# Side-chain replacements in a minibinder against a bacterial DUF192 protein

This site on a bacterial DUF192 domain-containing protein poses a mixed chemical problem: a binder must cover exposed aromatic and aliphatic side chains while accommodating the arginines and polar backbone among them. All structures and effects described here were predicted, and none was measured.

Target sequence: MPRIRIINLSKNTVLAENAEPADNFFRRLIGLMGSPCLKAGEGLILKPCNSIHTFFMRFPIDVAFIDRENKIVKIYPCLPAWRLSGIFFNSALCLELPAGTLAITRSQAGDTIQLANNP

Starting binder, 65 residues: SKEATIFTLLLILVGLEEIWEALEELEDELKEEGREGAAEKVRKLKKEVEKKQKAVDSLAEEAYQ

Co-folded model of the target and the binder:
């Protein structure tokens, strides 16, 4: 199982230690549906992604939309279940993180992130 | 059912997103090859897909209410 580390370079903080890529149709469609939780240090990376939903989820999450230059273009702190985000055509990928992660890492629009594979 | 309707709309949204991404890549490739007329036709098609994404998104919001 690939382990991807997500770093906020602008704040020198770690958004996730063990994020999972969701880069196929079913992974992007299903997301976190049916999952009981998203543990600290975990995350989901939806790529490509210009919108997200939380339908059929059982807990809130933090969401960040990232452009092709690895900059955060929009955040949704503590997005409740059963919601739709906006559509962001300048977004290349989306991060789904445990609720509170964006606040703890001081992450905001304009910050640059880095995704690092850990073989 | 309400859940089935919502799930179908989400499936359509993900599908439209894939089509949009493919058109974006094609437009970029055509521009790099200097084929501006073809790129413009692809851009117009991409904009139609954007309209459909917004319309389906609105339907999903209505289905939830």
């Amino acid at each position: 199982m690939p382990r991807i580390r997500i770093i906020n370079l602008s704040k020198n903080t770690v958004l996730a230690e063990n994020a999972e890529p969701a880069d196929n149709f079913f992974r992007r469609l299903i997301g976190l549906m049916g999952s009981p939780c998203l543990k600290a240090g975990e995350g989901l990376i939806l790529k490509p992604c210009n919108s997200i939903h939380t339908f059929f989820m059982r807990f809130p999450i933090d969401v960040a939309f990232i452009d092709r230059e690895n900059k955060i273009v929009k955040i949704y702190p503590c997005l409740p279940a059963w919601r739709l985000s906006g559509i962001f055509f300048n977004s290349a990928l989306c991060l789904e993180l445990p609720a509170g992660t964006l606040a703890i890492t001081r992450s905001q629009a304009g910050d640059t992130i880095q995704l690092a594979n850990n073989p | 059912s309400k859940e089935a309707t919502i799930f179908t709309l989400l499936l359509i949204l993900v599908g439209l997103e894939e089509i949009w991404e493919a058109l974006e890549e094609l437009e970029d490739e055509l521009k790099e090859e200097g084929r501006e007329g073809a790129a413009e036709k692809v851009r117009k098609l991409k904009k139609e897909v954007e309209k459909k994404q917004k319309a389906v998104d609105s339907l999903a919001e209505e289905a939830y209410q």

The binder met the target with two helices. Each variant was compared with its parent, the best design at that point.

## 1. L11M

L11M made the modelled interaction much weaker. Leu11, in the binder's first helix, had rested against target Phe25. Flexible methionine may fit there less well, but the variant could not be placed reliably on the target, so the cause remained uncertain. Leucine stayed.

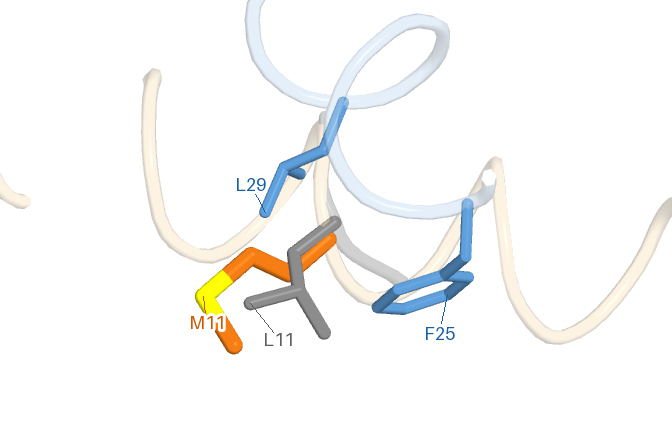
L11M beside target Phe25 and Leu29, with the old side chain gray, the new one orange and target residues blue. Only one of the repeated predictions is pictured each time, with dashes for its possible hydrogen bonds; a bond that most other predictions lack is treated as absent in the text.

## 2. E18W+Y64V

Predicted binding was reduced by E18W+Y64V, and the pair was dropped. Binder Glu18 had touched target Phe25 and formed a salt bridge with Arg28, while Tyr64, ending the second helix, had met target Phe55 and Trp82. The replacements removed a complementary charge and an aromatic ring, but no dependable model of the complex showed which mattered.

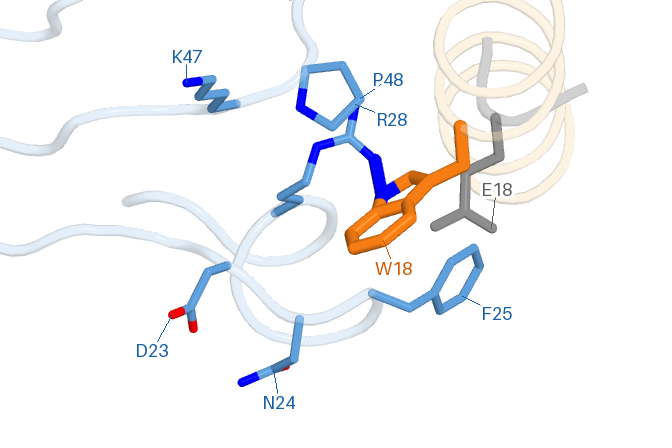
E18W near target Phe25, Arg28 and Pro48.

## 3. E24R

With E24R the modelled interface improved greatly, and this variant became the parent. In the first helix, Glu24 had formed a salt bridge with target Arg68. The new arginine lay against that same residue despite their like charges, and binder Glu17 lost a hydrogen bond to the target's Cys49 backbone. These contacts did not explain the gain.

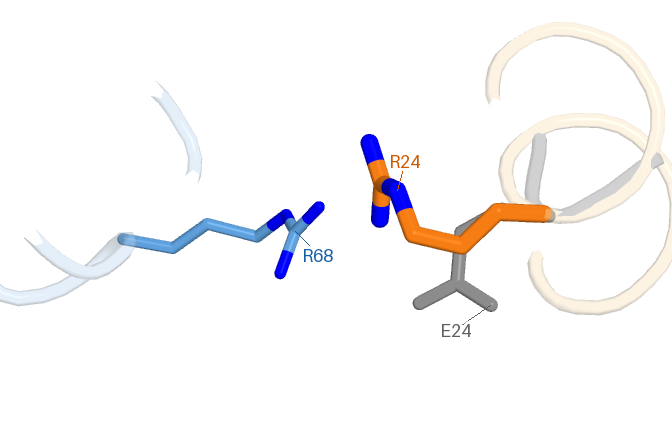
E24R next to target Arg68.

## 4. E50I+Q53N

The modelled interface deteriorated sharply with E50I+Q53N, which was discarded. Both second-helix positions still touched target Phe89, but Asn53 lacked the hydrogen bond from Gln53 to target Asn50. Asparagine is one carbon shorter and may have fallen out of reach, although its effect was not separated from that of E50I.

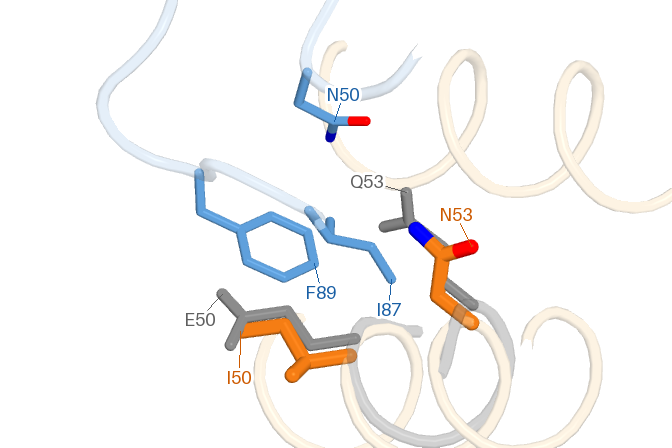
Q53N and E50I with target Asn50, Ile87 and Phe89.

## 5. L11F+L13F+D57H

L11F+L13F+D57H improved predicted binding, and all three replacements were carried forward. Binder Phe11 reached target Leu29 as well as Phe25. Phe13 met target Ser51 and Ile87, where leucine had made no consistent contact. In the second helix, His57 kept aspartate's contact with target Ile87, added Leu84 and hydrogen-bonded to the Ser85 backbone. The rings plausibly covered more nonpolar surface, but the credit belonged to the set.

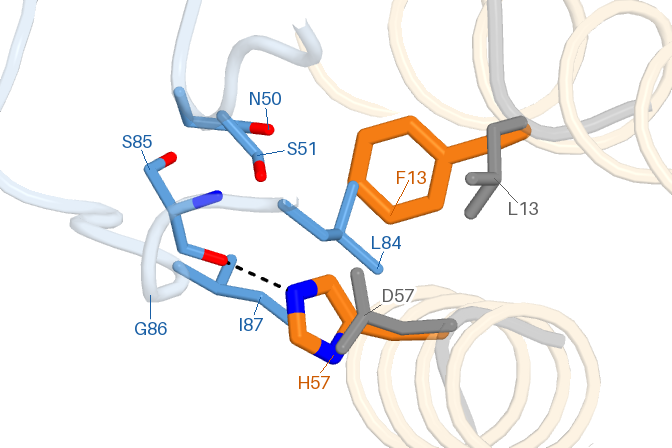
D57H and L13F near target Ser51, Leu84, Ser85 and Ile87.

## 6. H57V+Y64V

The modelled interaction got weaker with H57V+Y64V, so the parent stood. Binder Val57 retained target Ile87 but lost Leu84 and the Ser85 hydrogen bond, while Val64 retained target Phe55 but lost Trp82. Valine was probably too short to span these neighbours, at one position or both.

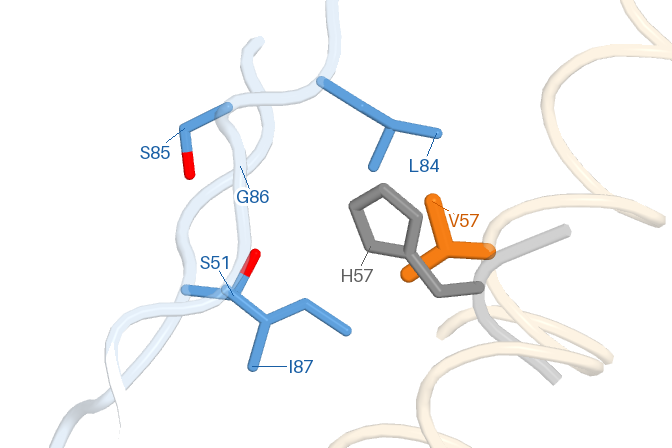
H57V alongside target Leu84, Ser85 and Ile87.

## 7. E17K+Y64A

E17K+Y64A greatly reduced predicted binding and was set aside. Glu17, in the first helix, had lain against target Cys49 and Asn50 and hydrogen-bonded to the Asn50 backbone; lysine bonded to the Ser51 backbone instead. Binder Ala64 no longer reached target Trp82. Exchanging a hydrogen-bond acceptor for a positive donor may have suited this loop poorly, though losing the tyrosine could also have contributed.

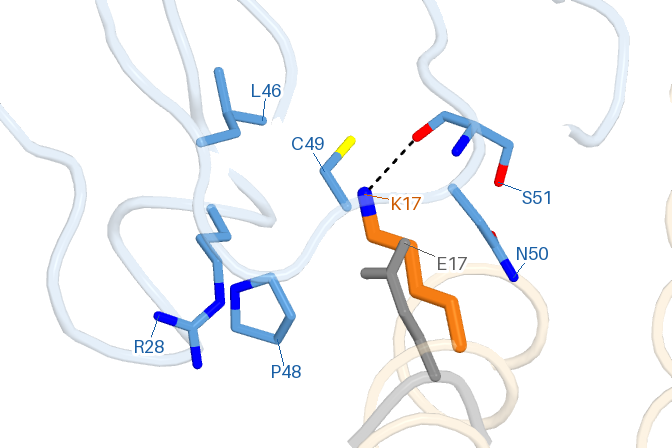
E17K by target Arg28, Cys49, Asn50 and Ser51.

## 8. E17Q

On its own, E17Q weakened the modelled interaction, and glutamate was retained. Binder Gln17 hydrogen-bonded to the backbone of target Asn50 and Ser51 but lost contact with Cys49, and binder Lys54 left target Ile87. The neutral amide could evidently engage the loop, so the cost in this parent may have come from lost charge or looser packing.

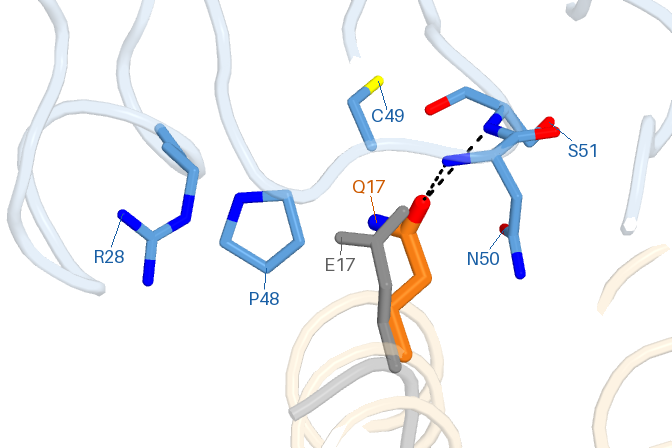
E17Q with target Cys49, Asn50 and Ser51.

## 9. L10M+K54E

Predicted binding was essentially unchanged by L10M+K54E, and neither replacement was adopted. Like leucine, binder Met10 sat against target His53 and Phe55. Position 54 still touched target Ile87 despite its reversed charge, perhaps through the hydrocarbon stem both side chains share. A new salt bridge between binder Glu17 and target Arg28 brought no net benefit.

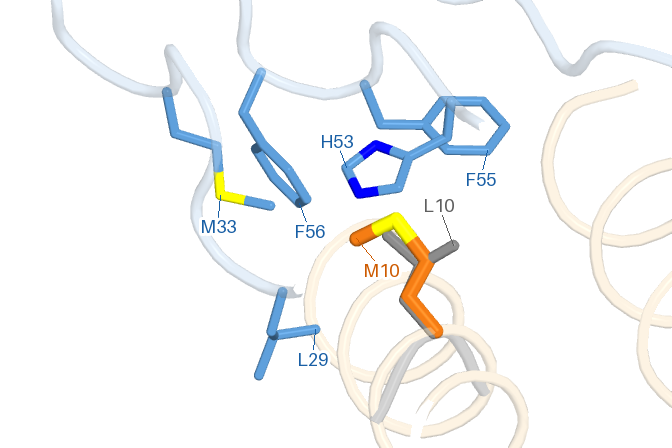
L10M among target His53, Phe55 and Phe56.

## 10. H57F

The modelled interface deteriorated with H57F, so histidine stayed. Binder Phe57 touched target Ser51 in addition to Leu84 and Ile87, but could not hydrogen-bond to the Ser85 backbone. Aspartate and valine had also lacked that bond, suggesting that histidine suited this spot by combining a ring with a polar nitrogen.

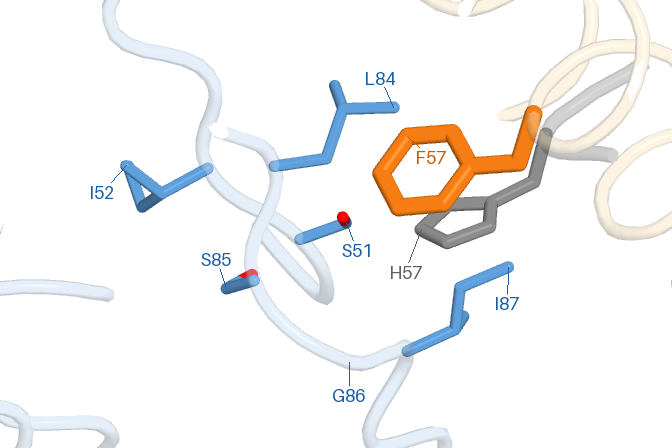
H57F facing target Ser51, Leu84, Ser85 and Ile87.

## 11. F7I

F7I left the modelled interaction about as strong as before, and the parent was kept. Early in the first helix, Phe7 had spanned target Leu29, Met33 and Phe56, whereas isoleucine reached only Phe56. The ring's wider coverage apparently added little.

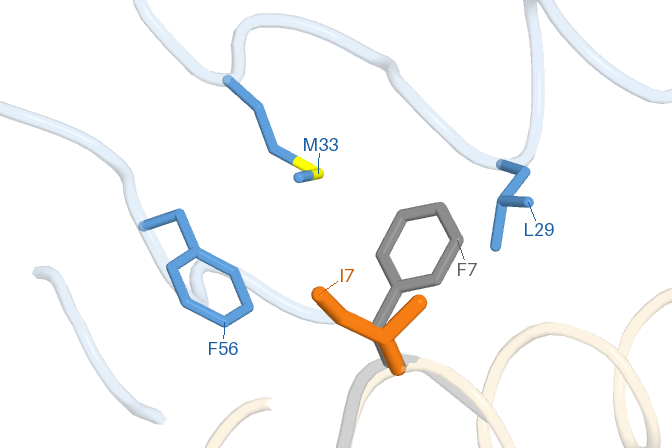
F7I with target Leu29, Met33 and Phe56.

## 12. L10R+E17S

Predicted binding fell steeply with L10R+E17S, which went no further. Binder Arg10 kept target His53 but exchanged Phe55 for Leu84. Ser17 hydrogen-bonded to target Asn50 but lost glutamate's backbone bond and its packing against the loop. A charge in largely nonpolar surroundings, a side chain too short for the loop, or both could account for the loss.

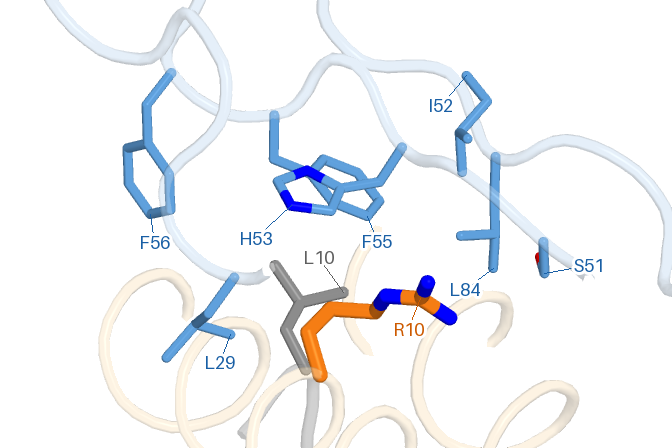
L10R amid target His53, Phe55 and Leu84.

## 13. E21F+A60I

The modelled interaction got stronger with E21F+A60I, which became the parent. Binder Glu21 had touched target Pro48 and paired with Arg68. Phenylalanine gave up that salt bridge but nestled among target Pro48, Cys49, Asn50, Ser91 and Ala92. In the second helix, Ile60 settled against target Phe55 and Leu84, which alanine had only grazed.

Hydrogen bonds to the target backbone also appeared, from binder Glu17 to Ser51 and from binder Arg24 to Phe89 and Ser91. Better filling of space probably helped, though neither replacement was tested alone.

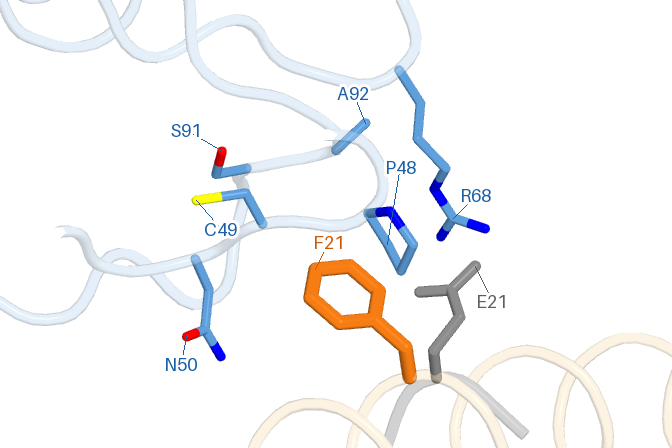
E21F surrounded by target Pro48, Cys49, Asn50, Arg68, Ser91 and Ala92.

## 14. E17K+W20H+Q53M

E17K+W20H+Q53M caused a large deterioration of the modelled interface and was rejected. Binder Lys17 lost target Cys49 and the Asn50 backbone bond. Met53 touched target Ile87 and Phe89 but lacked glutamine's hydrogen bond to Asn50, while His20 offered target Phe89 a smaller ring than tryptophan had. Disrupted bonding around target Asn50 was a plausible cause, though no single replacement could be blamed.

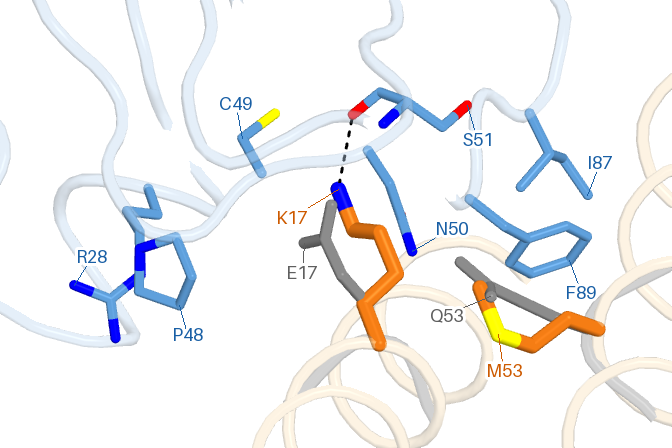
E17K and Q53M around target Asn50, Ser51, Ile87 and Phe89.

## 15. V14T+E17Q

V14T+E17Q made no clear difference to predicted binding, leaving the parent in place. Binder Thr14, similar in shape to valine, preserved the contacts with target Phe25 and Leu29. Gln17 kept the backbone bonds to target Asn50 and Ser51 and, unlike in variant 8, still touched Cys49. Negative charge at binder position 17 therefore seemed dispensable here, whether because of the newer parent or the accompanying threonine.

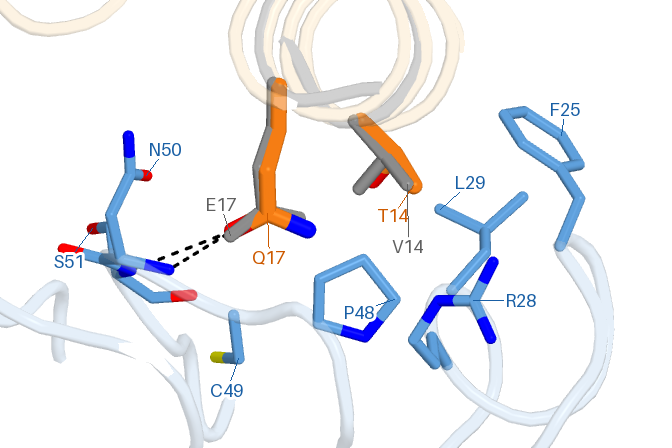
E17Q and V14T near target Phe25, Leu29, Cys49 and Asn50.

## 16. E50R+Q53I+E61L

The modelled interaction became far weaker with E50R+Q53I+E61L, and the set was dropped. Along the second helix, Arg50 still met target Phe89, Ile53 touched target Ile87 and Phe89, and Leu61 made fuller contact with target Leu84. However, the hydrogen bonds from binder positions 53 and 17 to target Asn50 both disappeared. The added nonpolar contact may have been too little to compensate.

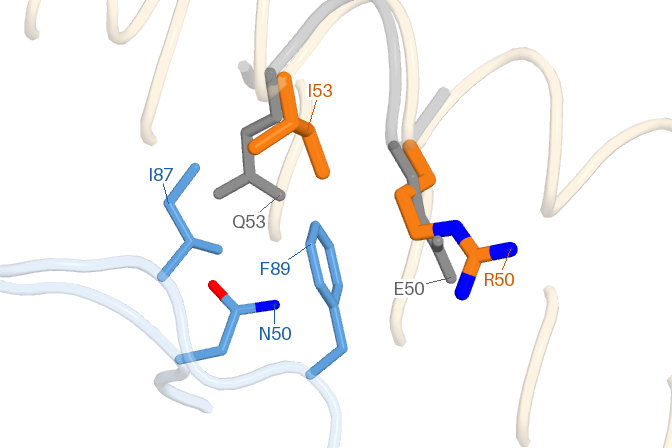
Q53I and E50R beside target Asn50, Ile87 and Phe89.

## The resulting design and what the target wants

Variant 13 was the best overall. It carried L11F+L13F+E21F+E24R+D57H+A60I, and its confidently modelled interface was greatly improved over the start.

Final sequence: SKEATIFTLLFIFVGLEEIWFALRELEDELKEEGREGAAEKVRKLKKEVEKKQKAVHSLIEEAYQ

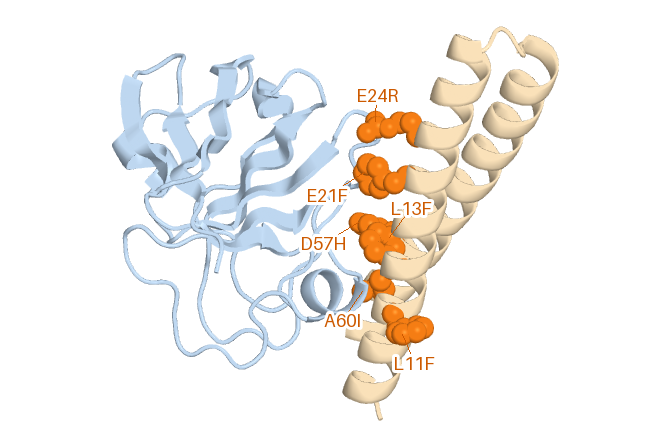
The final complex, with the target pale blue, the binder pale orange and side chains that differ from the start as orange spheres.

The predictions favored broad nonpolar coverage: binder Phe11 by target Phe25, Phe13 by target Ile87, Phe21 by target Pro48, and Ile60 and Tyr64 by target Phe55. Support for each came from combined replacements. Arginine at binder position 24 gave the only gain traced to a single replacement, despite the like charge nearby. Ile7, Met10 and Thr14 appeared to be tolerated in the binder.

Within that surface, the predictions favored specific polar partners: an acceptor at binder position 17, most reliably glutamate, for the target's Asn50 and Ser51 backbone; Gln53 for target Asn50; and His57 for the target's Ser85 backbone. They disfavored Met11 and Phe57 in the binder individually. Predicted binding was also reduced in every combination that introduced Lys17, paired Arg10 with Ser17, replaced Gln53 or shortened Tyr64, so those changes are best avoided.